Engineer: How does a binder grip a site that combines a greasy, exposed strand with a helix rich in acidic side chains? The target is a bacterial Smr domain-containing protein, and the binder is a nanobody.

Target sequence: MDPVIIPIDGVLDLHTFAPGELKDLMHDYIDACLEAGIHDLRIIHGKGSGVMRARVRSLLKKDPRVAAVEDAPADAGGWGATLVRLNRT

Starting nanobody: EVQLVESGGGLVQPGGSLTLSCAASGFTFRFASMAWYRQAPGKKRELVAGIHDDLPPRYADSVKGRFTISRDNAKNSVYLQMNSLRAEDTAVYYCAATLYNRARGTLEQYWGQGTLVTVSS

The two are predicted to dock like this:
Amino acid sequence: MDPVIIPIDGVLDLHTFAPGELKDLMHDYIDACLEAGIHDLRIIHGKGSGVMRARVRSLLKKDPRVAAVEDAPADAGGWGATLVRLNRT
Amino acid sequence: EVQLVESGGGLVQPGGSLTLSCAASGFTFRFASMAWYRQAPGKKRELVAGIHDDLPPRYADSVKGRFTISRDNAKNSVYLQMNSLRAEDTAVYYCAATLYNRARGTLEQYWGQGTLVTVSS
């Protein structure tokens, strides 16, 4: 099975991942971002029925590495994306 | 070359136990985030358990108290002890390794071929 390659550039697109993969993926993505000195993230989960959005936001609000979770403005994905600010320490 | 080789799957009765093993090679094992996933027929793949050196193990709610993930850095191996098995635990179980590649600036997720666990009377 070919490996999954995810750029650490602060933008995580979740369209290709199953819901059961999100918890571990987001944990590891945030660790990699912090190691790379990236503290402002945009998580793209899509608009749909809002189920994926709710799951993503629930995971982020429980994560102690996350300082803030905000809706994206229209030009950054709107309802289909969530902005995240990570703790700097 | 990164390789993950699962073993230990098989047929077991409800209430029984199995130990899955995953032998890893081709990367610095102790720095990897290791996990077990499973996929039952007609269902999406789900996290079962994850282990990282500097964090407590993580478990899916459906397996807490019954499954234990562990790692042996000297043997480059991760294990899943599965107790009190139920029919709904029937799935192909996959070992996964997640690595940060600083040179490429990428998070890289590698997968084994899977081992089948069947829980049936």
């Amino acid at each position: 099975m070919d490996p999954v390659i995810i750029p650490i550039d602060g933008v995580l697109d979740l369209h290709t991942f199953a819901p059961g993969e999100l918890k571990d993926l987001m944990h590891d993505y945030i660790d990699a971002c912090l190691e790379a000195g990236i503290h402002d993230l945009r998580i793209i989960h899509g608009k749909g029925s809002g189920v994926m959005r709710a799951r993503v936001r629930s995971l982020l609000k429980k994560d102690p590495r996350v300082a803030a979770v905000e809706d994206a403005p229209a030009d950054a994905g709107g309802w289909g994306a969530t902005l995240v600010r990570l703790n700097r320490t | 070359e990164v390789q993950l080789v699962e073993s230990g799957g098989g047929l077991v009765q409800p209430g029984g136990s199995l130990t899955l093993s995953c032998a890893a090679s081709g990367f610095t094992f102790r720095f990897a985030s290791m996990a077990w996933y499973r996929q039952a027929p007609g269902k999406k793949r789900e996290l079962v358990a994850g282990i990282h050196d500097d964090l407590p193990p993580r478990y899916a709610d459906s397996v807490k108290g019954r499954f234990t993930i562990s790692r042996d850095n000297a043997k480059n191996s991760v294990y899943l002890q599965m107790n009190s098995l139920r029919a709904e635990d029937t799935a192909v179980y996959y070992c996964a390794a997640t690595l940060y590649n600083r040179a490429r600036g990428t998070l890289e997720q590698y997968w084994g071929q899977g081992t089948l666990v069947t829980v049936s009377s």

Analyst: It has to satisfy backbone hydrogen bonds, hydrophobic surfaces and charges together. At the start, CDR3 pairs with the target's strand from Val4 to the adjoining Ile8, while CDR1, CDR2 and part of the framework face the helix. Numbering is sequential along each chain, with no antibody scheme. All structures and binding effects here are computed, not measured. Each mutant is compared with the baseline, the best design so far.

Engineer: I'm worried that E108Y with Q109Y might wreck binding. Should I be?

Analyst: Yes, binding is predicted to be far worse. In the starting CDR3, Glu108 rests against target Ile5, and Gln109 pairs its backbone with target Val4. The mutant has no reliable pose, so its contacts cannot explain the loss, and neither tyrosine can be blamed alone.

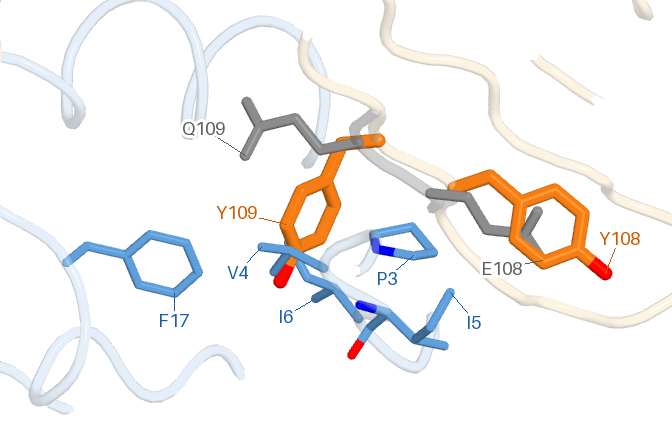
E108Y and Q109Y laid onto the earlier pose near target Val4, Ile5 and Phe17, with old side chains gray, new ones orange and target residues blue. Only one of the repeated predictions is pictured each time, with dashes for its possible hydrogen bonds; the text goes by what most predictions agree on, which may be fewer bonds.

Engineer: Claim: Q109I alone makes a better binder than the baseline. Agree or disagree?

Analyst: Agree, it is predicted to bind better, and it is carried forward. Ile109 keeps the backbone hydrogen bond to target Val4 and adds packing against Val4 and Phe17. A hydrophobic side chain probably suits that nonpolar patch better than glutamine's amide.

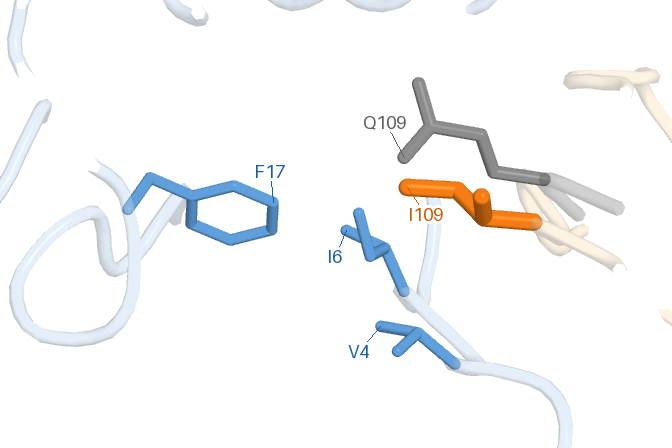
Q109I beside target Val4, Ile6 and Phe17.

Engineer: Say whether T106V hurts or helps.

Analyst: It hurts predicted binding. Thr106 lies against target Ile5 and Ile6, and valine keeps both while also reaching Pro7, so the contacts don't explain the loss. The two side chains are similar in shape, which suggests that threonine's hydroxyl matters.

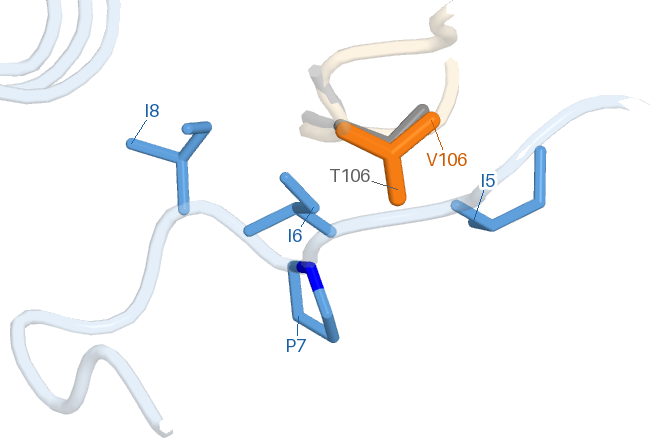
T106V beside target Ile5, Ile6 and Pro7.

Engineer: Should I worry that Y100W might spoil binding?

Analyst: Yes, it is predicted to bind far worse. Tyr100 in CDR3 nestles against target Ile8, Ala32 and Glu35. Tryptophan meets target Leu25 instead, and the pose shifts. The larger ring may not fit where tyrosine sits.

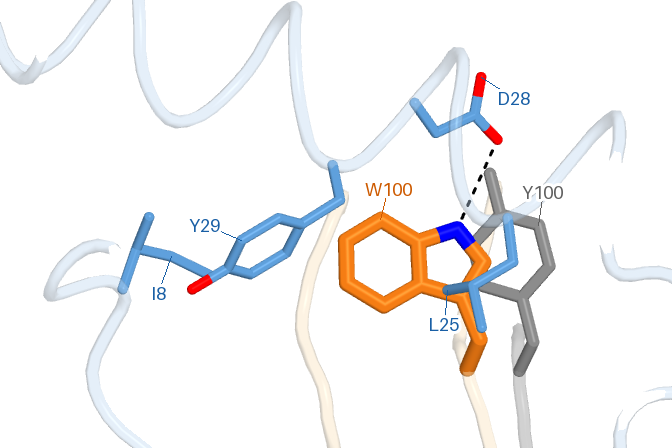
Y100W near target Ile8, Leu25, Asp28 and Tyr29, with the old binder laid onto the new pose.

Engineer: Claim: Y100D beats the baseline. Agree?

Analyst: Disagree; the prediction is about equal, so Tyr100 stays. Aspartate gives up the ring's packing and puts a negative charge near target Glu35, while the binder's His52 gains contact with target Asp24. Apparently the ring is dispensable.

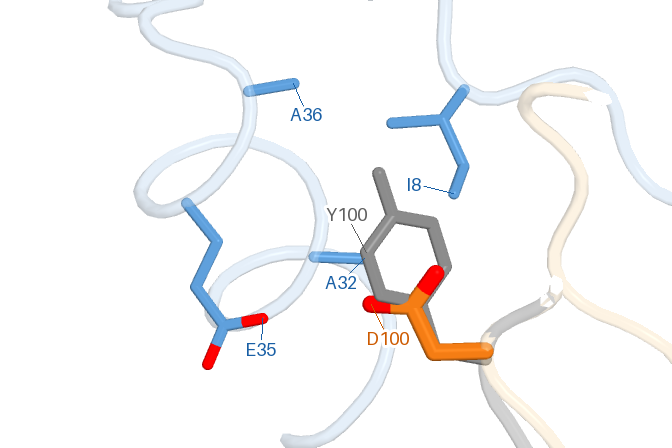
Y100D beside target Ile8, Ala32 and Glu35.

Engineer: Does R102K hurt or help?

Analyst: Neither, as modelled. Arg102 in CDR3 lies against target Glu35 and forms a salt bridge with it, whereas lysine hardly reaches it. That bridge seems to contribute little, though the baseline keeps arginine.

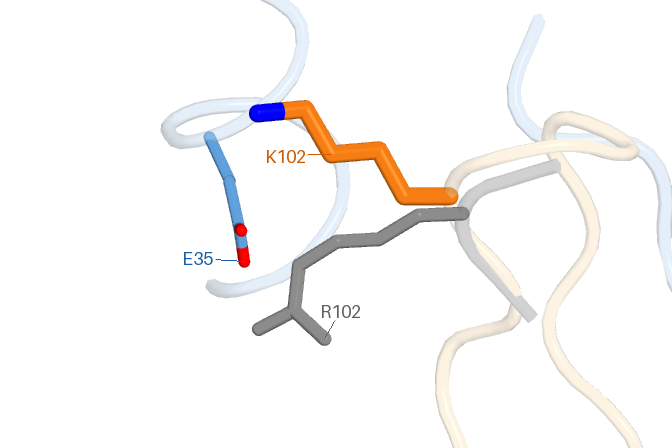
R102K beside target Glu35.

Engineer: I'm uneasy about S33A together with L55V. Should I be?

Analyst: Yes, binding is predicted to worsen. Ser33 in CDR1 hydrogen-bonds to target Asp28, which alanine's side chain cannot do. In CDR2, Val55 still touches target His27, as leucine does. The missing hydrogen bond is a plausible cause, but this mutant doesn't separate the two mutations.

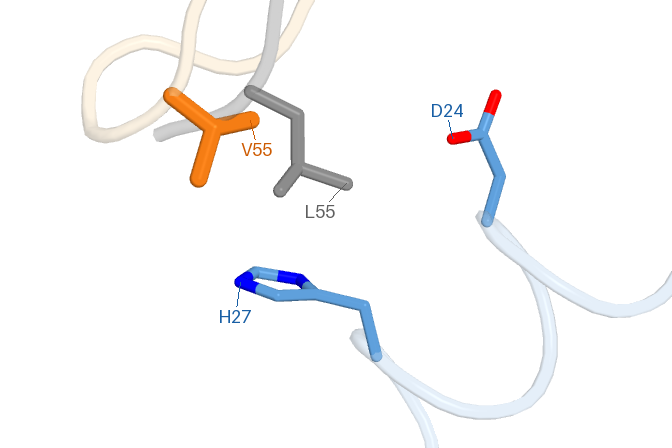
L55V beside target Asp24 and His27.

Engineer: Claim: T106I improves on the baseline. Agree or disagree?

Analyst: Disagree; it is predicted to bind worse. Isoleucine keeps contact with target Ile5 but loses Ile6, and the binder's Ile109 stops packing against target Val4. New framework contacts with target Ala18 and Gly20 don't compensate. As with valine, a purely hydrophobic side chain seems a poor substitute for threonine.

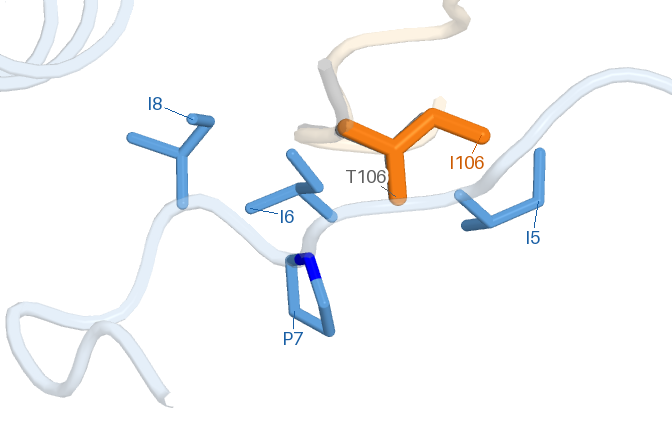
T106I beside target Ile5, Ile6 and Pro7.

Engineer: Say whether G105L hurts or helps.

Analyst: Neither, by the prediction, so glycine stays. Both residues make the backbone hydrogen bond from CDR3 to target Ile8. Leucine also leans on Ile8, while the binder's Thr98 loses contact with target Asp28. The backbone probably does the useful work here.

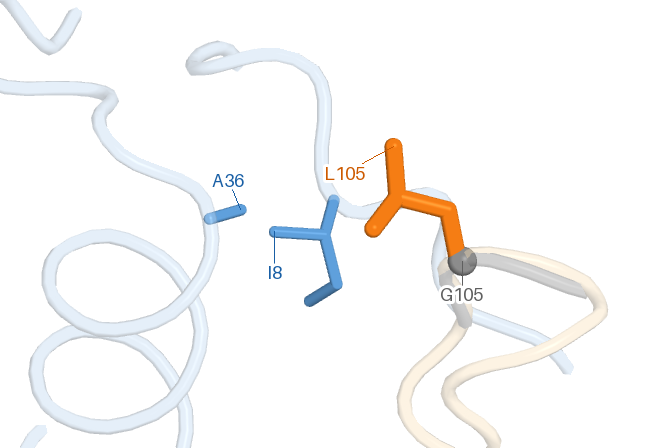
G105L beside target Ile8 and Ala36.

Engineer: I'm worried H52N might damage binding. Should I be?

Analyst: No, it is expected to enhance it, and it joins Q109I in the baseline. His52 in CDR2 touches target His27 and hydrogen-bonds to Asp28, while asparagine only grazes that area. However, the binder's Asp54 gains a hydrogen bond to target His27, and its Leu55 reaches target Lys23. The smaller residue may let the loop settle better against the helix.

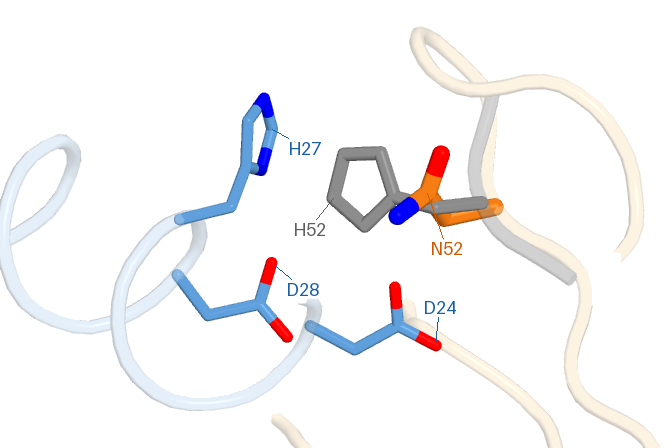
H52N beside target Asp24, His27 and Asp28.

Engineer: Claim: Y100Q binds better than this new baseline. Agree?

Analyst: Disagree; it is modelled as about equal and isn't kept. Glutamine preserves the packing against target Ile8 and Ala32, and hydrogen-bonds to Glu35 where tyrosine simply rests against it. That looks like an even trade.

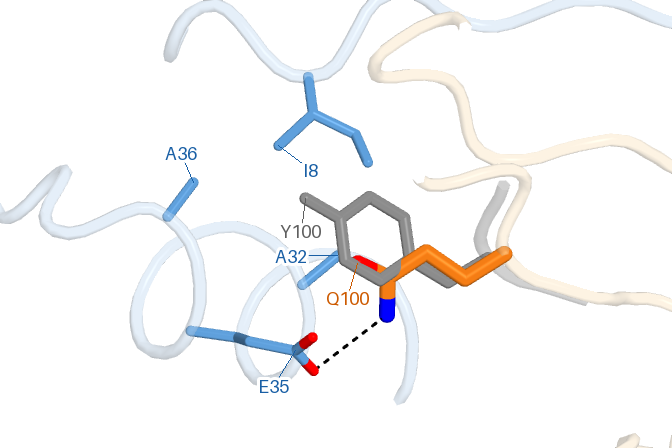
Y100Q beside target Ile8, Ala32 and Glu35.

Engineer: Does D54R combined with R58F hurt or help?

Analyst: It hurts, according to the prediction. In CDR2, Asp54 sits near the like-charged target Asp31. Arg54 forms salt bridges with target Asp28 and Asp31, though it drops the hydrogen bond to His27. Meanwhile, Phe58 loses arginine's salt bridge to target Asp24 and its packing against Lys23, and only brushes Gly20. The losses may outweigh the new bridges, but neither mutation is isolated.

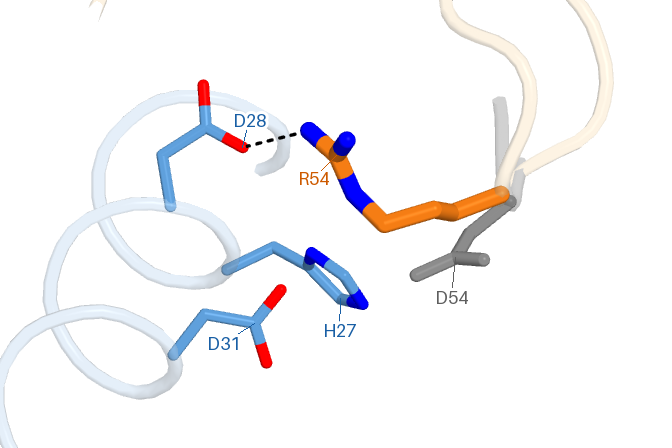
D54R beside target His27, Asp28 and Asp31.

Engineer: Is there reason to worry about Y100F?

Analyst: Yes, predicted binding is far worse. Tyrosine's contacts with target Ile8, Ala32 and Glu35 give way to a pose too uncertain to interpret. Since aspartate and glutamine are tolerated while phenylalanine and tryptophan are not, I infer that this position prefers a polar tip, which tyrosine's hydroxyl supplies.

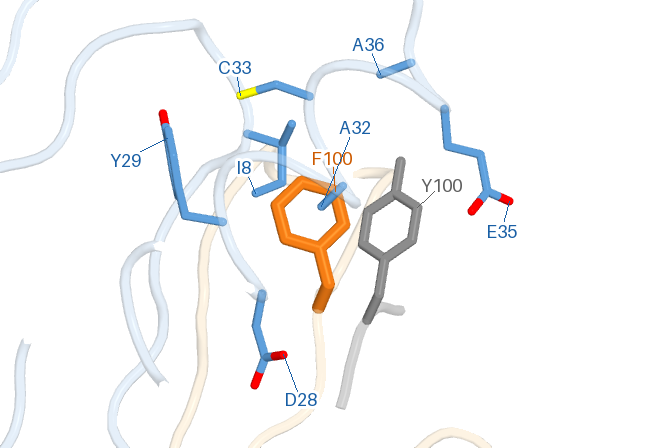
Y100F laid onto the earlier pose near target Ile8, Ala32 and Glu35.

Engineer: Claim: the Y110G mutant is the better binder. Agree or disagree?

Analyst: Disagree; it is computed to bind far worse. Tyr110 in CDR3 lies against target Pro3, and with glycine the binder cannot be placed with confidence. Aromatic rings pack well against proline, so the mutation may remove an anchor as well as loosening the backbone.

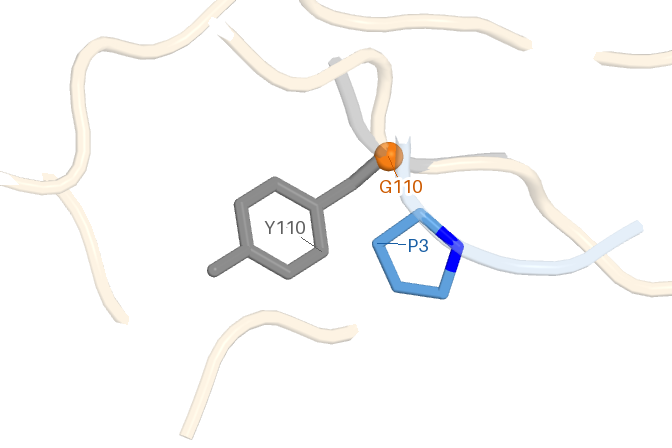
Y110G laid onto the earlier pose beside target Pro3.

Engineer: Say whether Y100E with R102K hurts or helps.

Analyst: Neither in the prediction, so the baseline stands. Glu100 keeps only target Ile8 among tyrosine's packing partners and brings a like charge near Glu35. Lys102 again lacks arginine's salt bridge to that residue. Charge pairing at this end of the helix appears to matter little.

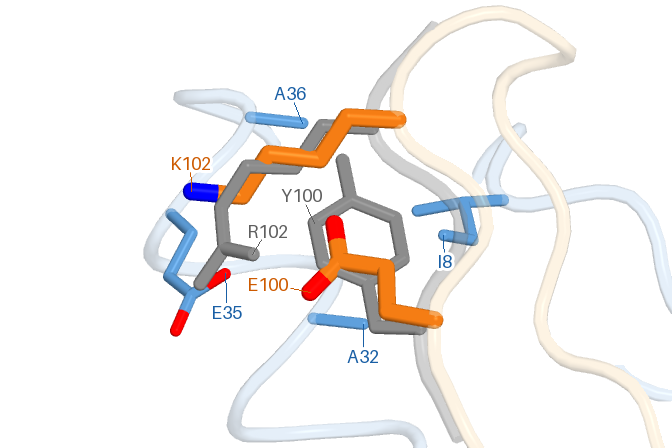
Y100E and R102K near target Ile8, Ala32 and Glu35.

Engineer: I'm concerned L107F might wreck binding. Should I be?

Analyst: Yes, a large loss is predicted. Leu107 in CDR3 pairs its backbone with target Ile6 and rests its side chain against Asp28 and Tyr29, linking strand and helix. Phenylalanine also touches target Ile8 and Leu25, but in a different pose that lacks the backbone bond. The ring is probably too bulky for the original arrangement.

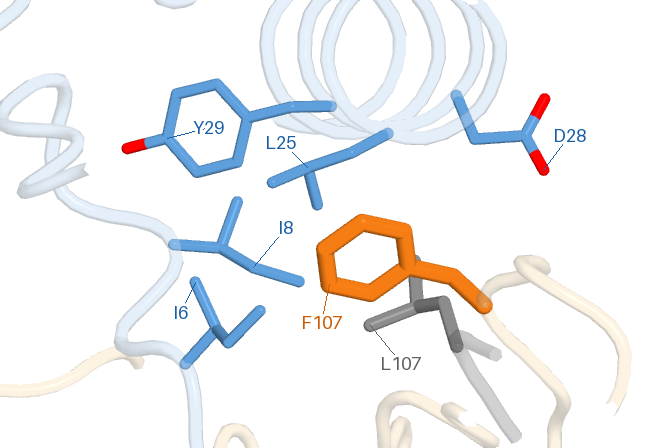
L107F among target Ile6, Ile8, Leu25, Asp28 and Tyr29, with the old binder laid onto the new pose.

Engineer: Claim: Y110V outdoes the baseline. Agree?

Analyst: Disagree; it is predicted to bind far worse. Valine loses tyrosine's contact with target Pro3 and scarcely reaches Met1. The pose shifts, breaking hydrogen bonds from the binder's Tyr37 to target Glu21 and from its Asp54 to target His27. Together with the glycine result, this suggests that the large ring helps hold the whole binder in place.

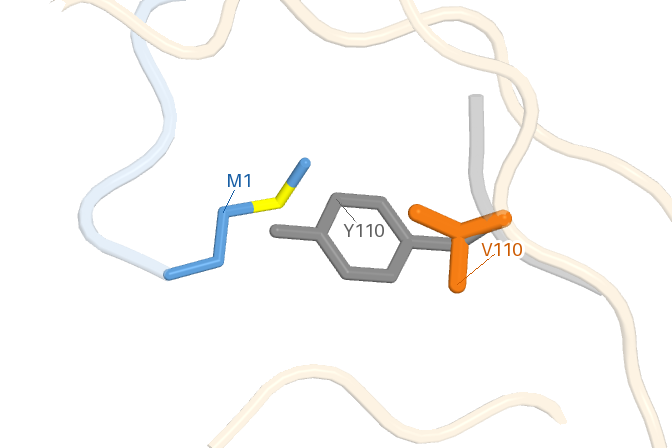
Y110V near target Met1, with the old binder laid onto the new pose.

Engineer: Does L55R together with Y100N hurt or help?

Analyst: It helps predicted binding, and both enter the baseline. Leu55 touches target Lys23 and His27, whereas arginine lies against His27, hydrogen-bonds to it and forms a salt bridge with Asp28. Asn100 trades tyrosine's packing for a hydrogen bond to target Glu35. The binder's Asp54 loses its hold on target His27, and its Tyr37 no longer hydrogen-bonds to target Glu21. Both new residues plausibly suit an acidic helix, but neither can take the credit alone.

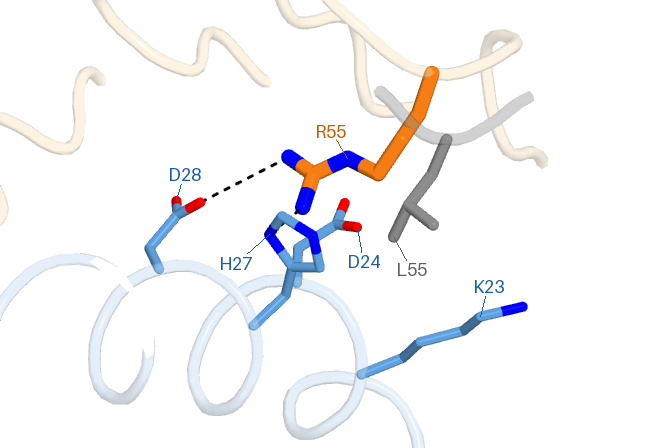
L55R beside target Lys23, His27 and Asp28.

Engineer: Should I worry that R58E might undermine binding?

Analyst: No, it seems to leave predicted binding alone, and Arg58 stays. Arginine forms a salt bridge with target Asp24 but sits near the target's positive Lys23 and Arg55. Glutamate still touches Lys23 and now has Asp24 as a like-charged neighbour. On this mixed patch, either charge probably meets both attraction and repulsion.

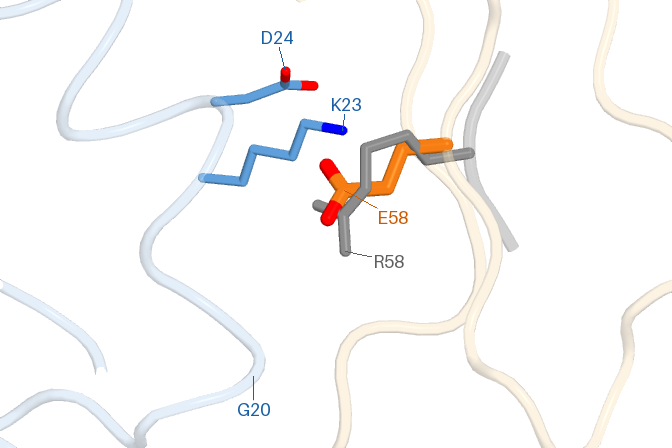
R58E beside target Gly20, Lys23 and Asp24.

Engineer: Which design ranks best overall?

Analyst: The one carrying H52N, L55R, Y100N and Q109I. It is predicted to bind far better than the start, and its interface is modelled with confidence.

Final nanobody: EVQLVESGGGLVQPGGSLTLSCAASGFTFRFASMAWYRQAPGKKRELVAGINDDRPPRYADSVKGRFTISRDNAKNSVYLQMNSLRAEDTAVYYCAATLNNRARGTLEIYWGQGTLVTVSS

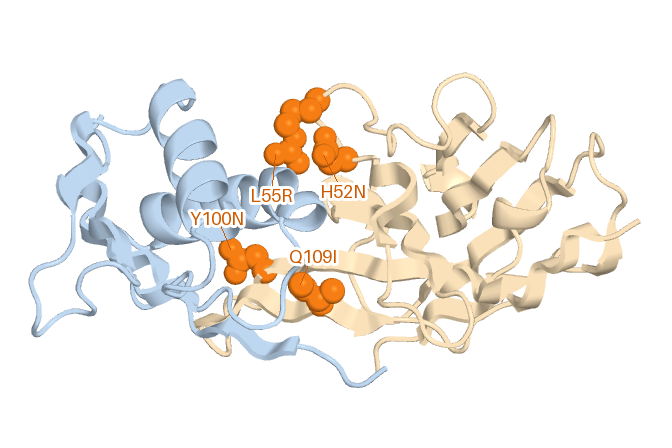
The whole final complex, with the target pale blue, the binder pale orange and the side chains that differ from the start as orange spheres.

Engineer: So what does this target want from a binder?

Analyst: The predictions favor a CDR3 that pairs with the target's strand, through backbone bonds from binder positions 105, 107 and 109 to target Ile8, Ile6 and Val4. Along that stretch they prefer threonine at 106, leucine at 107, a hydrophobic isoleucine at 109 and tyrosine's ring at 110.

Against the helix they favor polar binder residues: a compact asparagine at 52, Arg55 in combination with Asn100, and possibly Ser33 for its hydrogen bond to target Asp28. Binder position 100 accepts several polar side chains, 58 accepts either charge, 102 accepts lysine and 105 accepts leucine.

They argue against phenylalanine or tryptophan at 100, valine or isoleucine at 106, phenylalanine at 107, and glycine or valine at 110. The pairs E108Y with Q109Y, S33A with L55V, and D54R with R58F also fare poorly. Extra contacts alone do not ensure better predicted binding, and the largest losses all come with a pose that moves or becomes uncertain.